The target is the PACRG protein: SPGACHGCPLTRCVMGPPAAGAFRERPTKPTAFRKFYERGDFPIALEHDTKGNRIAWKVDIEKLDYYHYLPLFFDGLCETEHPYEFFARQGIHDMLEHGGSKILPTVPQLIIPIKNALNTRNRQVICTTLKVLQHLVVSGEMVGEALVPYYRQILPILNIFKNINRNSGDKIDYSQQKRENIGDLIQETLEVLERYGGEDAFINIKYMVPTYETCAIH

The starting design is a 65-residue minibinder: QKYIPYGASPRDHKEAERQLYERPIREAAGAPESYRRMGERILRKLMEFYDREIREEEERRRRAQ

Backbone model:
């Protein structure tokens, strides 16, 4: 029946064509993020202001149990539907902004959600995940360094999109900012990883993404 | 999958995190010495974090009594 598809996106995956080139939607099961959201387990609400939508947190973010909540929000990186996509994406950025020293301990639990999001091969999900990675790296002391051992799980898939973006041509969407060029976003993300990843970052990035060139300006 | 139950104490988290970070270092036999040094620095930072959390939780419990 049509109502059965609301919480289960399986039929949606068979109906959508892949995005240009290497991009396609993967079949997904409801995320733990979505289940928690549907039950009202997150202390959040939507707030509108002059800058657009934002999250009204019902509790002090700095008092949240990051070990529990941050991986749950990261599990929502795969979401593409409103309001789940918005709350997952914005919730992650809000938590990273306020987490301080609580972020470093969570890093190992974030790897699988990041890997799964990148492996969806969905352009929107990949772009969101890359922006989240950039924020994650600068969100706490040694977080960028802590990611280096995990590069082999999260970076190799980017080779596909780095190369395909060159071959697909450059499509400009004036309603989306220029940073939605996925090739540029990948390069920017790798540069941030290198900048904050310590002495082993460049070599390990290069091993996983052989075409990576550090920013030549210096 | 998590090996730390939800609501676990900072002491339980401390031990679980130590094991979680030590495993990648052990399994990367032949890894460069810089990898091992980086992993040890991160582990030290985590242990310092959890030691503070343990002290703060104990202080909160004392004040609630």
């Amino acid at each position: 029946s049509p109502g059965a598809c609301h919480g289960c996106p399986l039929t949606r995956c068979v109906m959508g064509p892949p995005a240009a080139g290497a991009f396609r939607e993967r079949p997904t099961k409801p995320t733990a993020f979505r289940k928690f959201y549907e039950r009202g387990d997150f202390p959040i609400a939507l707030e509108h202001d002059t800058k657009g939508n934002r999250i009204a947190w019902k509790v002090d973010i700095e008092k949240l149990d990051y070990y529990h909540y941050l991986p749950l929000f990261f599990d929502g990186l795969c979401e593409t539907e409103h309001p789940y996509e918005f709350f997952a994406r914005q919730g992650i950025h809000d938590m990273l902004e306020h987490g301080g020293s609580k972020i470093l301990p969570t890093v190992p639990q974030l790897i699988i959600p990041i890997k799964n999001a990148l492996n969806t091969r969905n352009r929107q999900v990949i772009c969101t995940t890359l922006k989240v990675l950039q924020h994650l790296v600068v969100s706490g002391e040694m977080v960028g360094e802590a990611l280096v051992p995990y590069y082999r799980q999260i970076l190799p898939i980017l080779n596909i999109f780095k190369n395909i973006n060159r071959n697909s041509g450059d499509k400009i969407d004036y309603s989306q900012q220029k940073r939605e060029n996925i090739g540029d976003l990948i390069q920017e993300t790798l540069e941030v990883l290198e900048r904050y990843g310590g002495e082993d970052a460049f070599i390990n990035i290069k091993y996983m993404v052989p075409t990576y060139e550090t920013c030549a300006i210096h | 999958q998590k090996y730390i139950p939800y609501g676990a104490s900072p002491r339980d988290h401390k031990e679980a995190e130590r094991q979680l970070y030590e495993r990648p270092i052990r399994e990367a036999a032949g890894a460069p010495e810089s990898y091992r040094r980086m992993g040890e620095r991160i582990l030290r930072k985590l242990m310092e974090f959890y030691d503070r959390e343990i002290r703060e939780e104990e202080e909160r419990r004392r004040r609630a009594q």

Every structure and binding effect described here is computed rather than measured.

If the binder's H13R mutant were made, would it lose grip on the target? No, its predicted grip tightens greatly. The starting design cannot be placed reliably on PACRG, whereas R13, in the binder's first helix, forms a salt bridge with target D65 and rests against target Y67. Arginine's reach and positive charge probably supply an anchor that histidine cannot. This mutant becomes the working design.

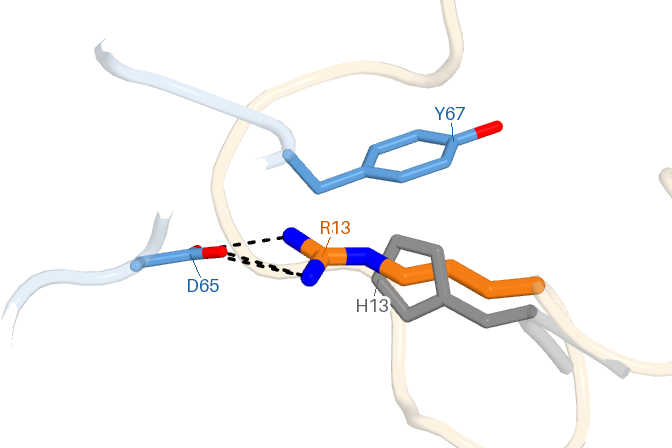
H13R is shown with the old side chain gray, the new one orange, and target residues D65 and Y67 blue. Dashes in these pictures mark polar contacts in a single prediction; only those that persist from model to model count as bonds in the text.

Would L20Y+G39L be preferred over the working design? Yes, it is predicted to bind better, and both substitutions are kept. In the first helix, Y20 retains leucine's contact with target P108 and adds a hydrogen bond to target Y150. In the second, L39 only grazes target P149, where glycine had no steady partner. The tyrosine hydroxyl is a plausible contributor, but neither substitution is tested alone.

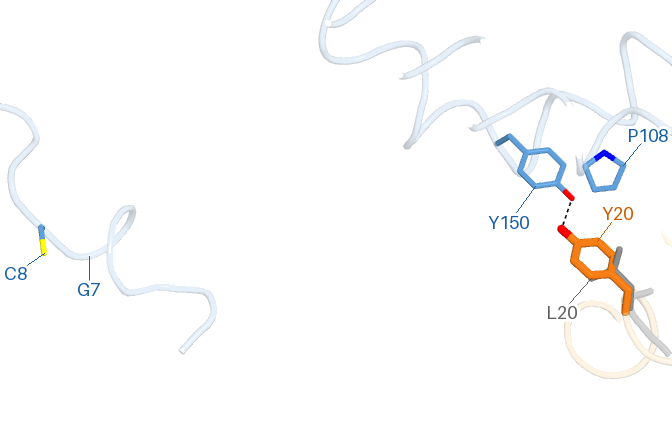
L20Y is shown with target G7, C8, P108 and Y150.

Does Q1Y reduce the binder's affinity? No, predicted affinity stays about the same, and Q1 remains. At the tip of the binder's opening loop, glutamine has no lasting contact, while tyrosine lies against target P108 and Q109 and hydrogen-bonds to their backbone. The contacts do not explain why this brings no gain.

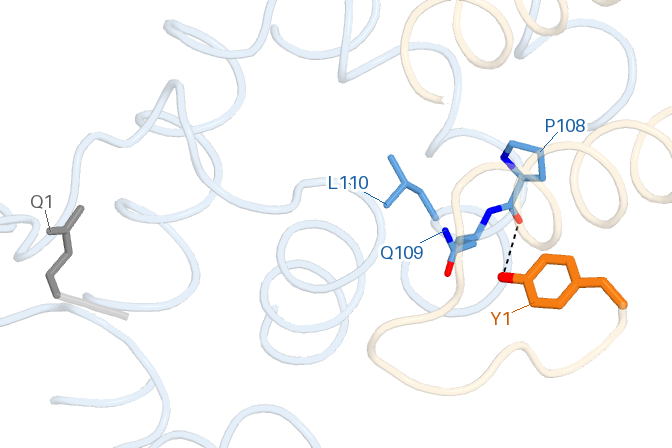
Q1Y is overlaid in the mutant's pose beside target P108, Q109 and L110.

Might E17D+F49M be expected to bind more poorly? No, binding should be similar, and the working design stands. In the first helix, E17 merely brushes target Y67 and P105, whereas the shorter D17 hydrogen-bonds to that tyrosine. In the second, M49 keeps phenylalanine's contacts with target S101 and P105 but loses target K102. The substitutions may each be neutral or may cancel.

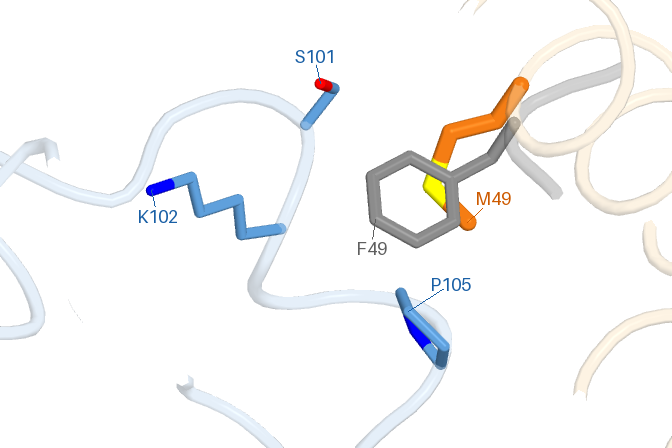
F49M is shown with target S101, K102 and P105.

Does R13W+R41I leave binding unchanged? No, predicted binding falls sharply, and the pair is dropped. It removes a salt bridge from each helix, R13 to target D65 and R41 to target E145, and the mutant has no reliable placement. Uncharged side chains cannot replace those pairings, which probably matters, though the loss cannot be divided between them.

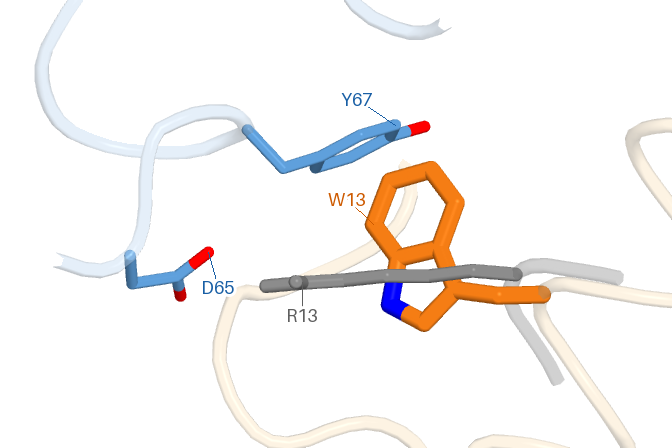
R13W is laid onto the working design's pose beside target D65 and Y67.

Should we expect M38I to boost binding? No, expect a steep decline, so M38 stays. From the second helix, methionine spans target E145, V148 and P149, while isoleucine reaches only the last two. Nearby, binder S34 stops packing against target E199, and binder Y35 loses its backbone hydrogen bond to target D200. This site seems to suit a long, flexible side chain better than a shorter, branched one.

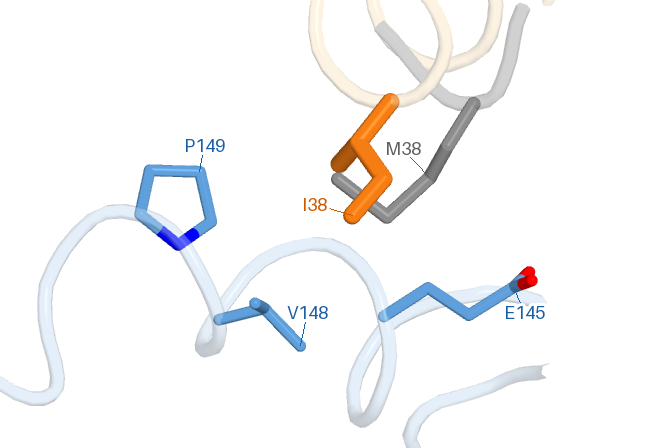
M38I is shown with target E145, V148 and P149.

Would the Y35F mutant lose grip on the target? No, its modelled grip is about the same, and Y35 is retained. Either ring at this second-helix position meets target P149, and the backbone hydrogen bond to target D200 survives. Phenylalanine gives up packing against that aspartate, but the hydroxyl appears dispensable.

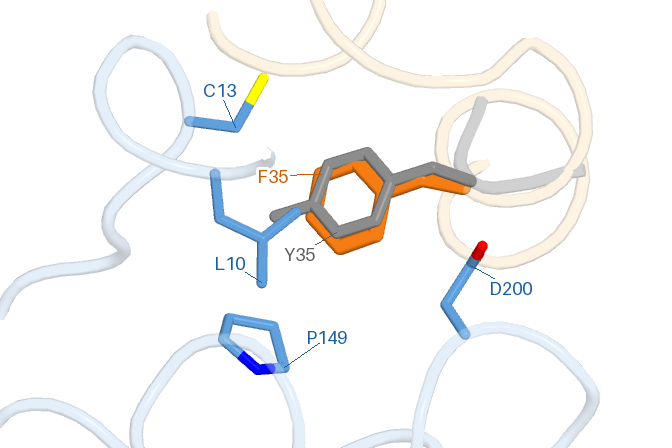
Y35F is overlaid in the mutant's pose beside target L10, C13, P149 and D200.

Would I42V be preferred for engaging the target? No, neither version is predicted to bind better, so I42 stays. Valine is one carbon smaller, yet it reaches target M142 and A146 from the second helix just as isoleucine does. A compact, branched hydrophobic residue seems sufficient here.

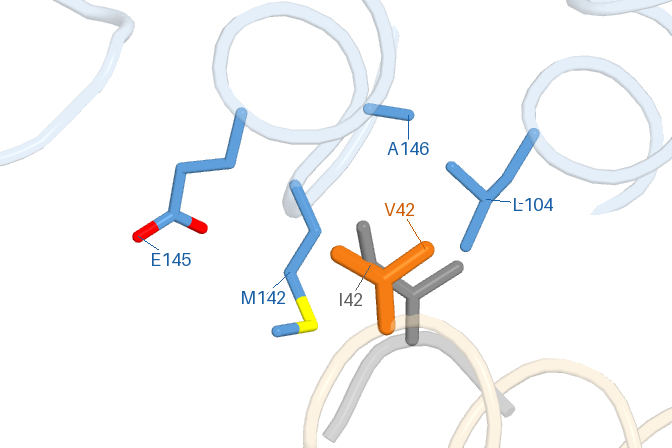
I42V is shown with target L104, M142, E145 and A146.

Does R41N reduce affinity? Yes, it greatly reduces computed affinity and is set aside. R41 lies along target M142 and pairs with target E145, whereas the short, neutral asparagine holds on to nothing on the target, and the binder shifts. This single substitution shows that position 41 matters in its own right, probably through arginine's length and charge.

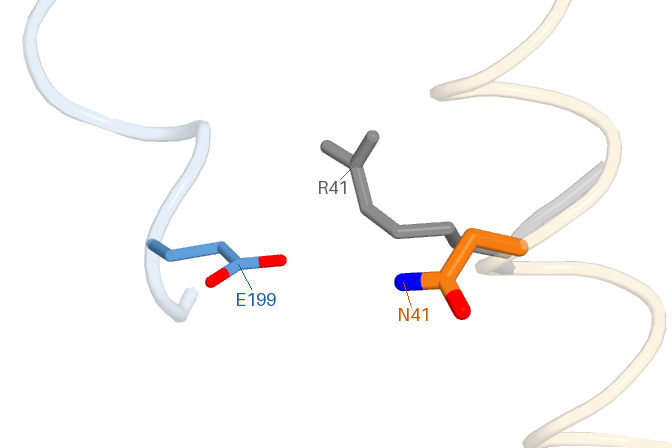
R41N is overlaid in the mutant's pose beside target E199.

Might Y20M+S34Y bind more poorly? Yes, much poorer binding is expected, and neither substitution is kept. M20 still touches target P108 but lacks the hydrogen bond to target Y150. In the second helix, the small S34 hydrogen-bonds to target E199 and D200, while Y34 instead meets target Y207, with the binder in a different pose. Bulk at position 34 may disrupt a close polar fit, although either substitution could be responsible.

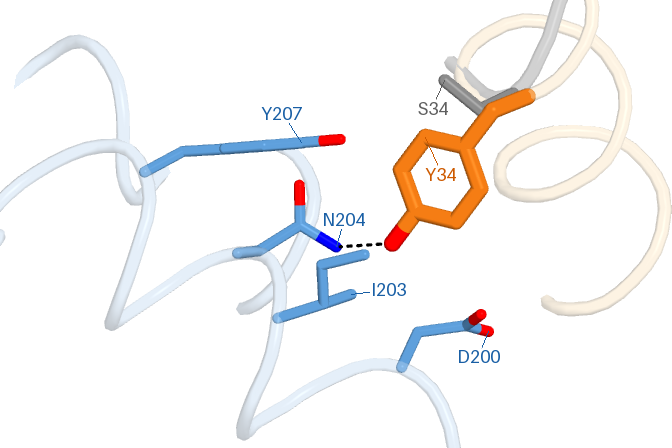
S34Y is overlaid in the mutant's pose beside target D200, I203, N204 and Y207.

Does L46I leave binding unchanged? No, predicted binding goes up, and I46 joins the working design. Both isomers sit against target L104 and P105 from the second helix, so the contacts do not account for the gain. Branching nearer the backbone may simply fit this hydrophobic surface better.

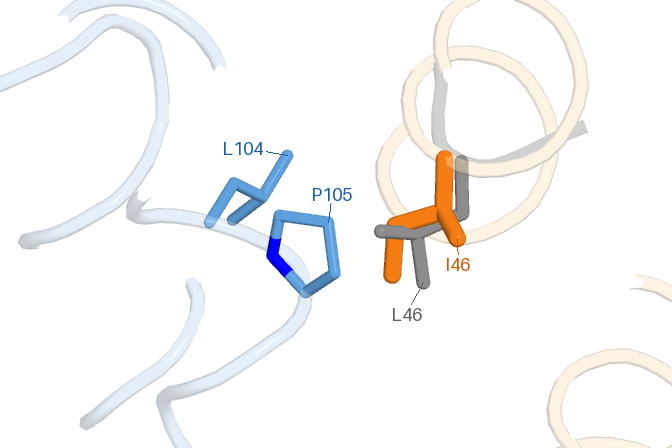
L46I is shown with target L104 and P105.

Should we expect a boost from K45Y+F49T? No, expect a decline, so the pair is discarded. In the second helix, K45 touches target L104 and forms a salt bridge with target E141. Y45 keeps the former and trades the latter for contact with target M142. The small, polar T49 loses phenylalanine's hold on target S101, K102 and P105. That lost packing is a plausible cause, but the two effects are not separated.

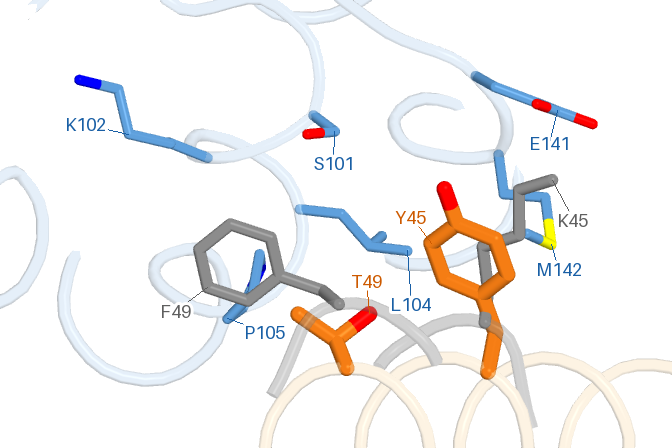
K45Y+F49T is shown with target S101, K102, L104, P105, E141 and M142.

If K2L+E17F were made, would the binder lose grip? No, its predicted grip tightens, and both substitutions are carried forward. The charged K2 and E17 only skim the target. From the opening loop, L2 settles against target Y67 and P108, and its backbone hydrogen-bonds to target Q109. F17 covers target Y67 and P105. This patch of aromatic and proline rings seems to favor hydrophobic partners, though the credit belongs to the pair.

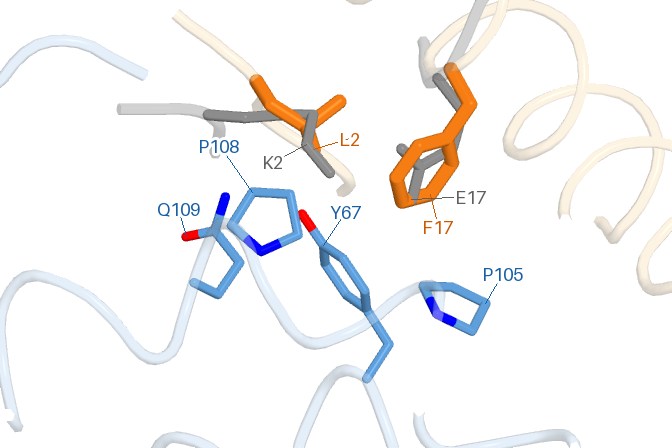
K2L+E17F is shown with target Y67, P105, P108 and Q109.

Would I42M be preferred over the working design? No, the working design is predicted to bind better and is retained. I42 now touches only target A146, and methionine adds target L104 and M142. Elsewhere, however, binder L2 loses its contacts with target P108 and Q109. Since valine is tolerated here, the longer chain may unsettle the wider interface despite touching more locally.

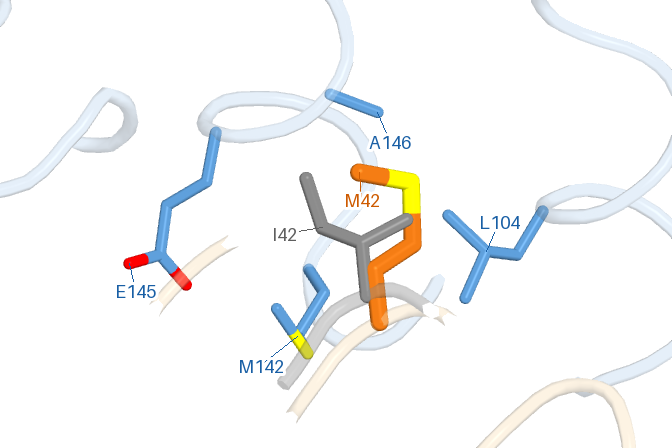
I42M is shown with target L104, M142, E145 and A146.

Does K45V reduce affinity? No, it leaves predicted affinity much as it is, and K45 stays. Valine forfeits the salt bridge with target E141, but still packs against it and target L104, and adds target M142. Binder R41 switches its salt bridge from target E145 to E141, which may compensate.

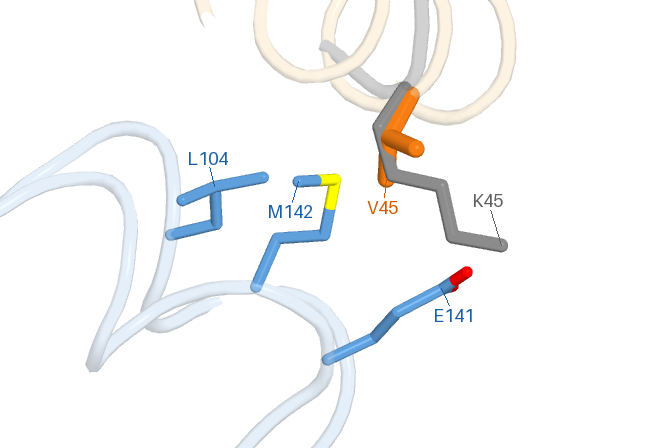
K45V is shown with target L104, E141 and M142.

Might F17R+K45V be expected to bind more poorly? Yes, poorer binding is expected, and the mutant is not adopted. R17 gives up phenylalanine's packing against target Y67 and P105, instead touching target P108 and hydrogen-bonding to target Q109 and the P105 backbone. Binder L2 loses its contacts in that same patch. V45 again lacks lysine's salt bridge, but K45V alone is about neutral, so R17 is the likelier cause, perhaps by displacing L2.

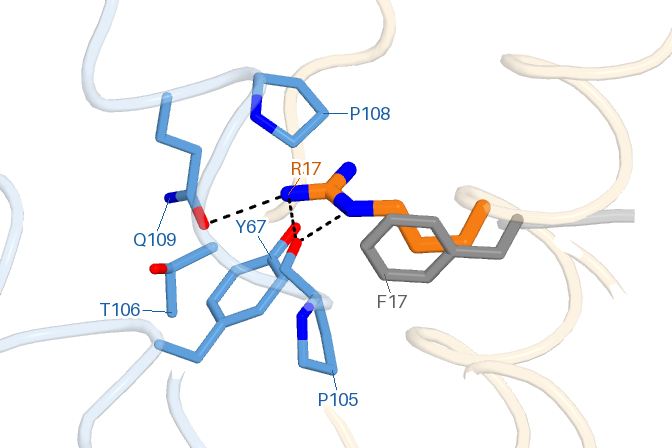
F17R is shown with target Y67, P105, T106, P108 and Q109.

The best design in the series carries K2L+H13R+E17F+L20Y+G39L+L46I. Its interface is modelled with confidence, and it is predicted to bind far better than the start.

Its sequence is: QLYIPYGASPRDRKEAFRQYYERPIREAAGAPESYRRMLERILRKIMEFYDREIREEEERRRRAQ

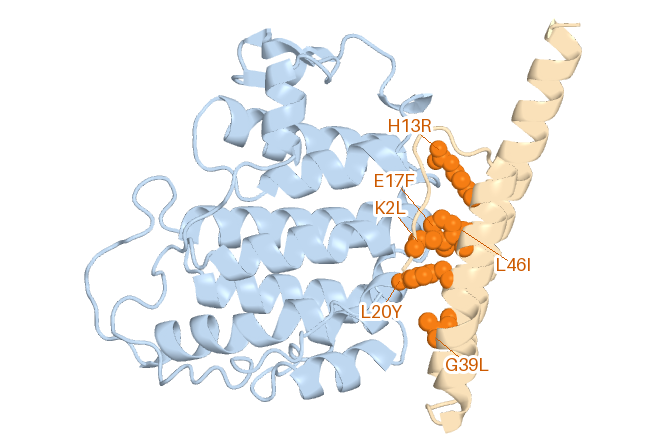
The final complex is shown with the target pale blue, the binder pale orange, and the side chains that differ from the start as orange spheres.

Against PACRG, the predictions favor hydrophobic packing supported by arginines that reach acidic residues: binder R13 for target D65, and binder R41 for target E145. The target surface formed by Y67, L104, P105 and P108 is best served by nonpolar or aromatic side chains, here binder L2, F17, I46 and F49, with binder Y20 also hydrogen-bonding to target Y150. Along the binder's second helix, the predictions favor a small polar residue at 34 beside target E199 and D200, a flexible methionine at 38 across target E145, V148 and P149, and a compact isoleucine or valine at 42 against target A146. Binder position 35 tolerates phenylalanine, and 45 tolerates valine.

The predictions argue against a short neutral residue at binder position 41, isoleucine at 38, methionine at 42 and probably arginine at 17. On the less certain evidence of paired substitutions, they also discourage bulk at 34 and a small polar residue at 49. Extra contacts alone do not ensure better predicted binding, so each side chain should be judged by how the whole interface fits around it.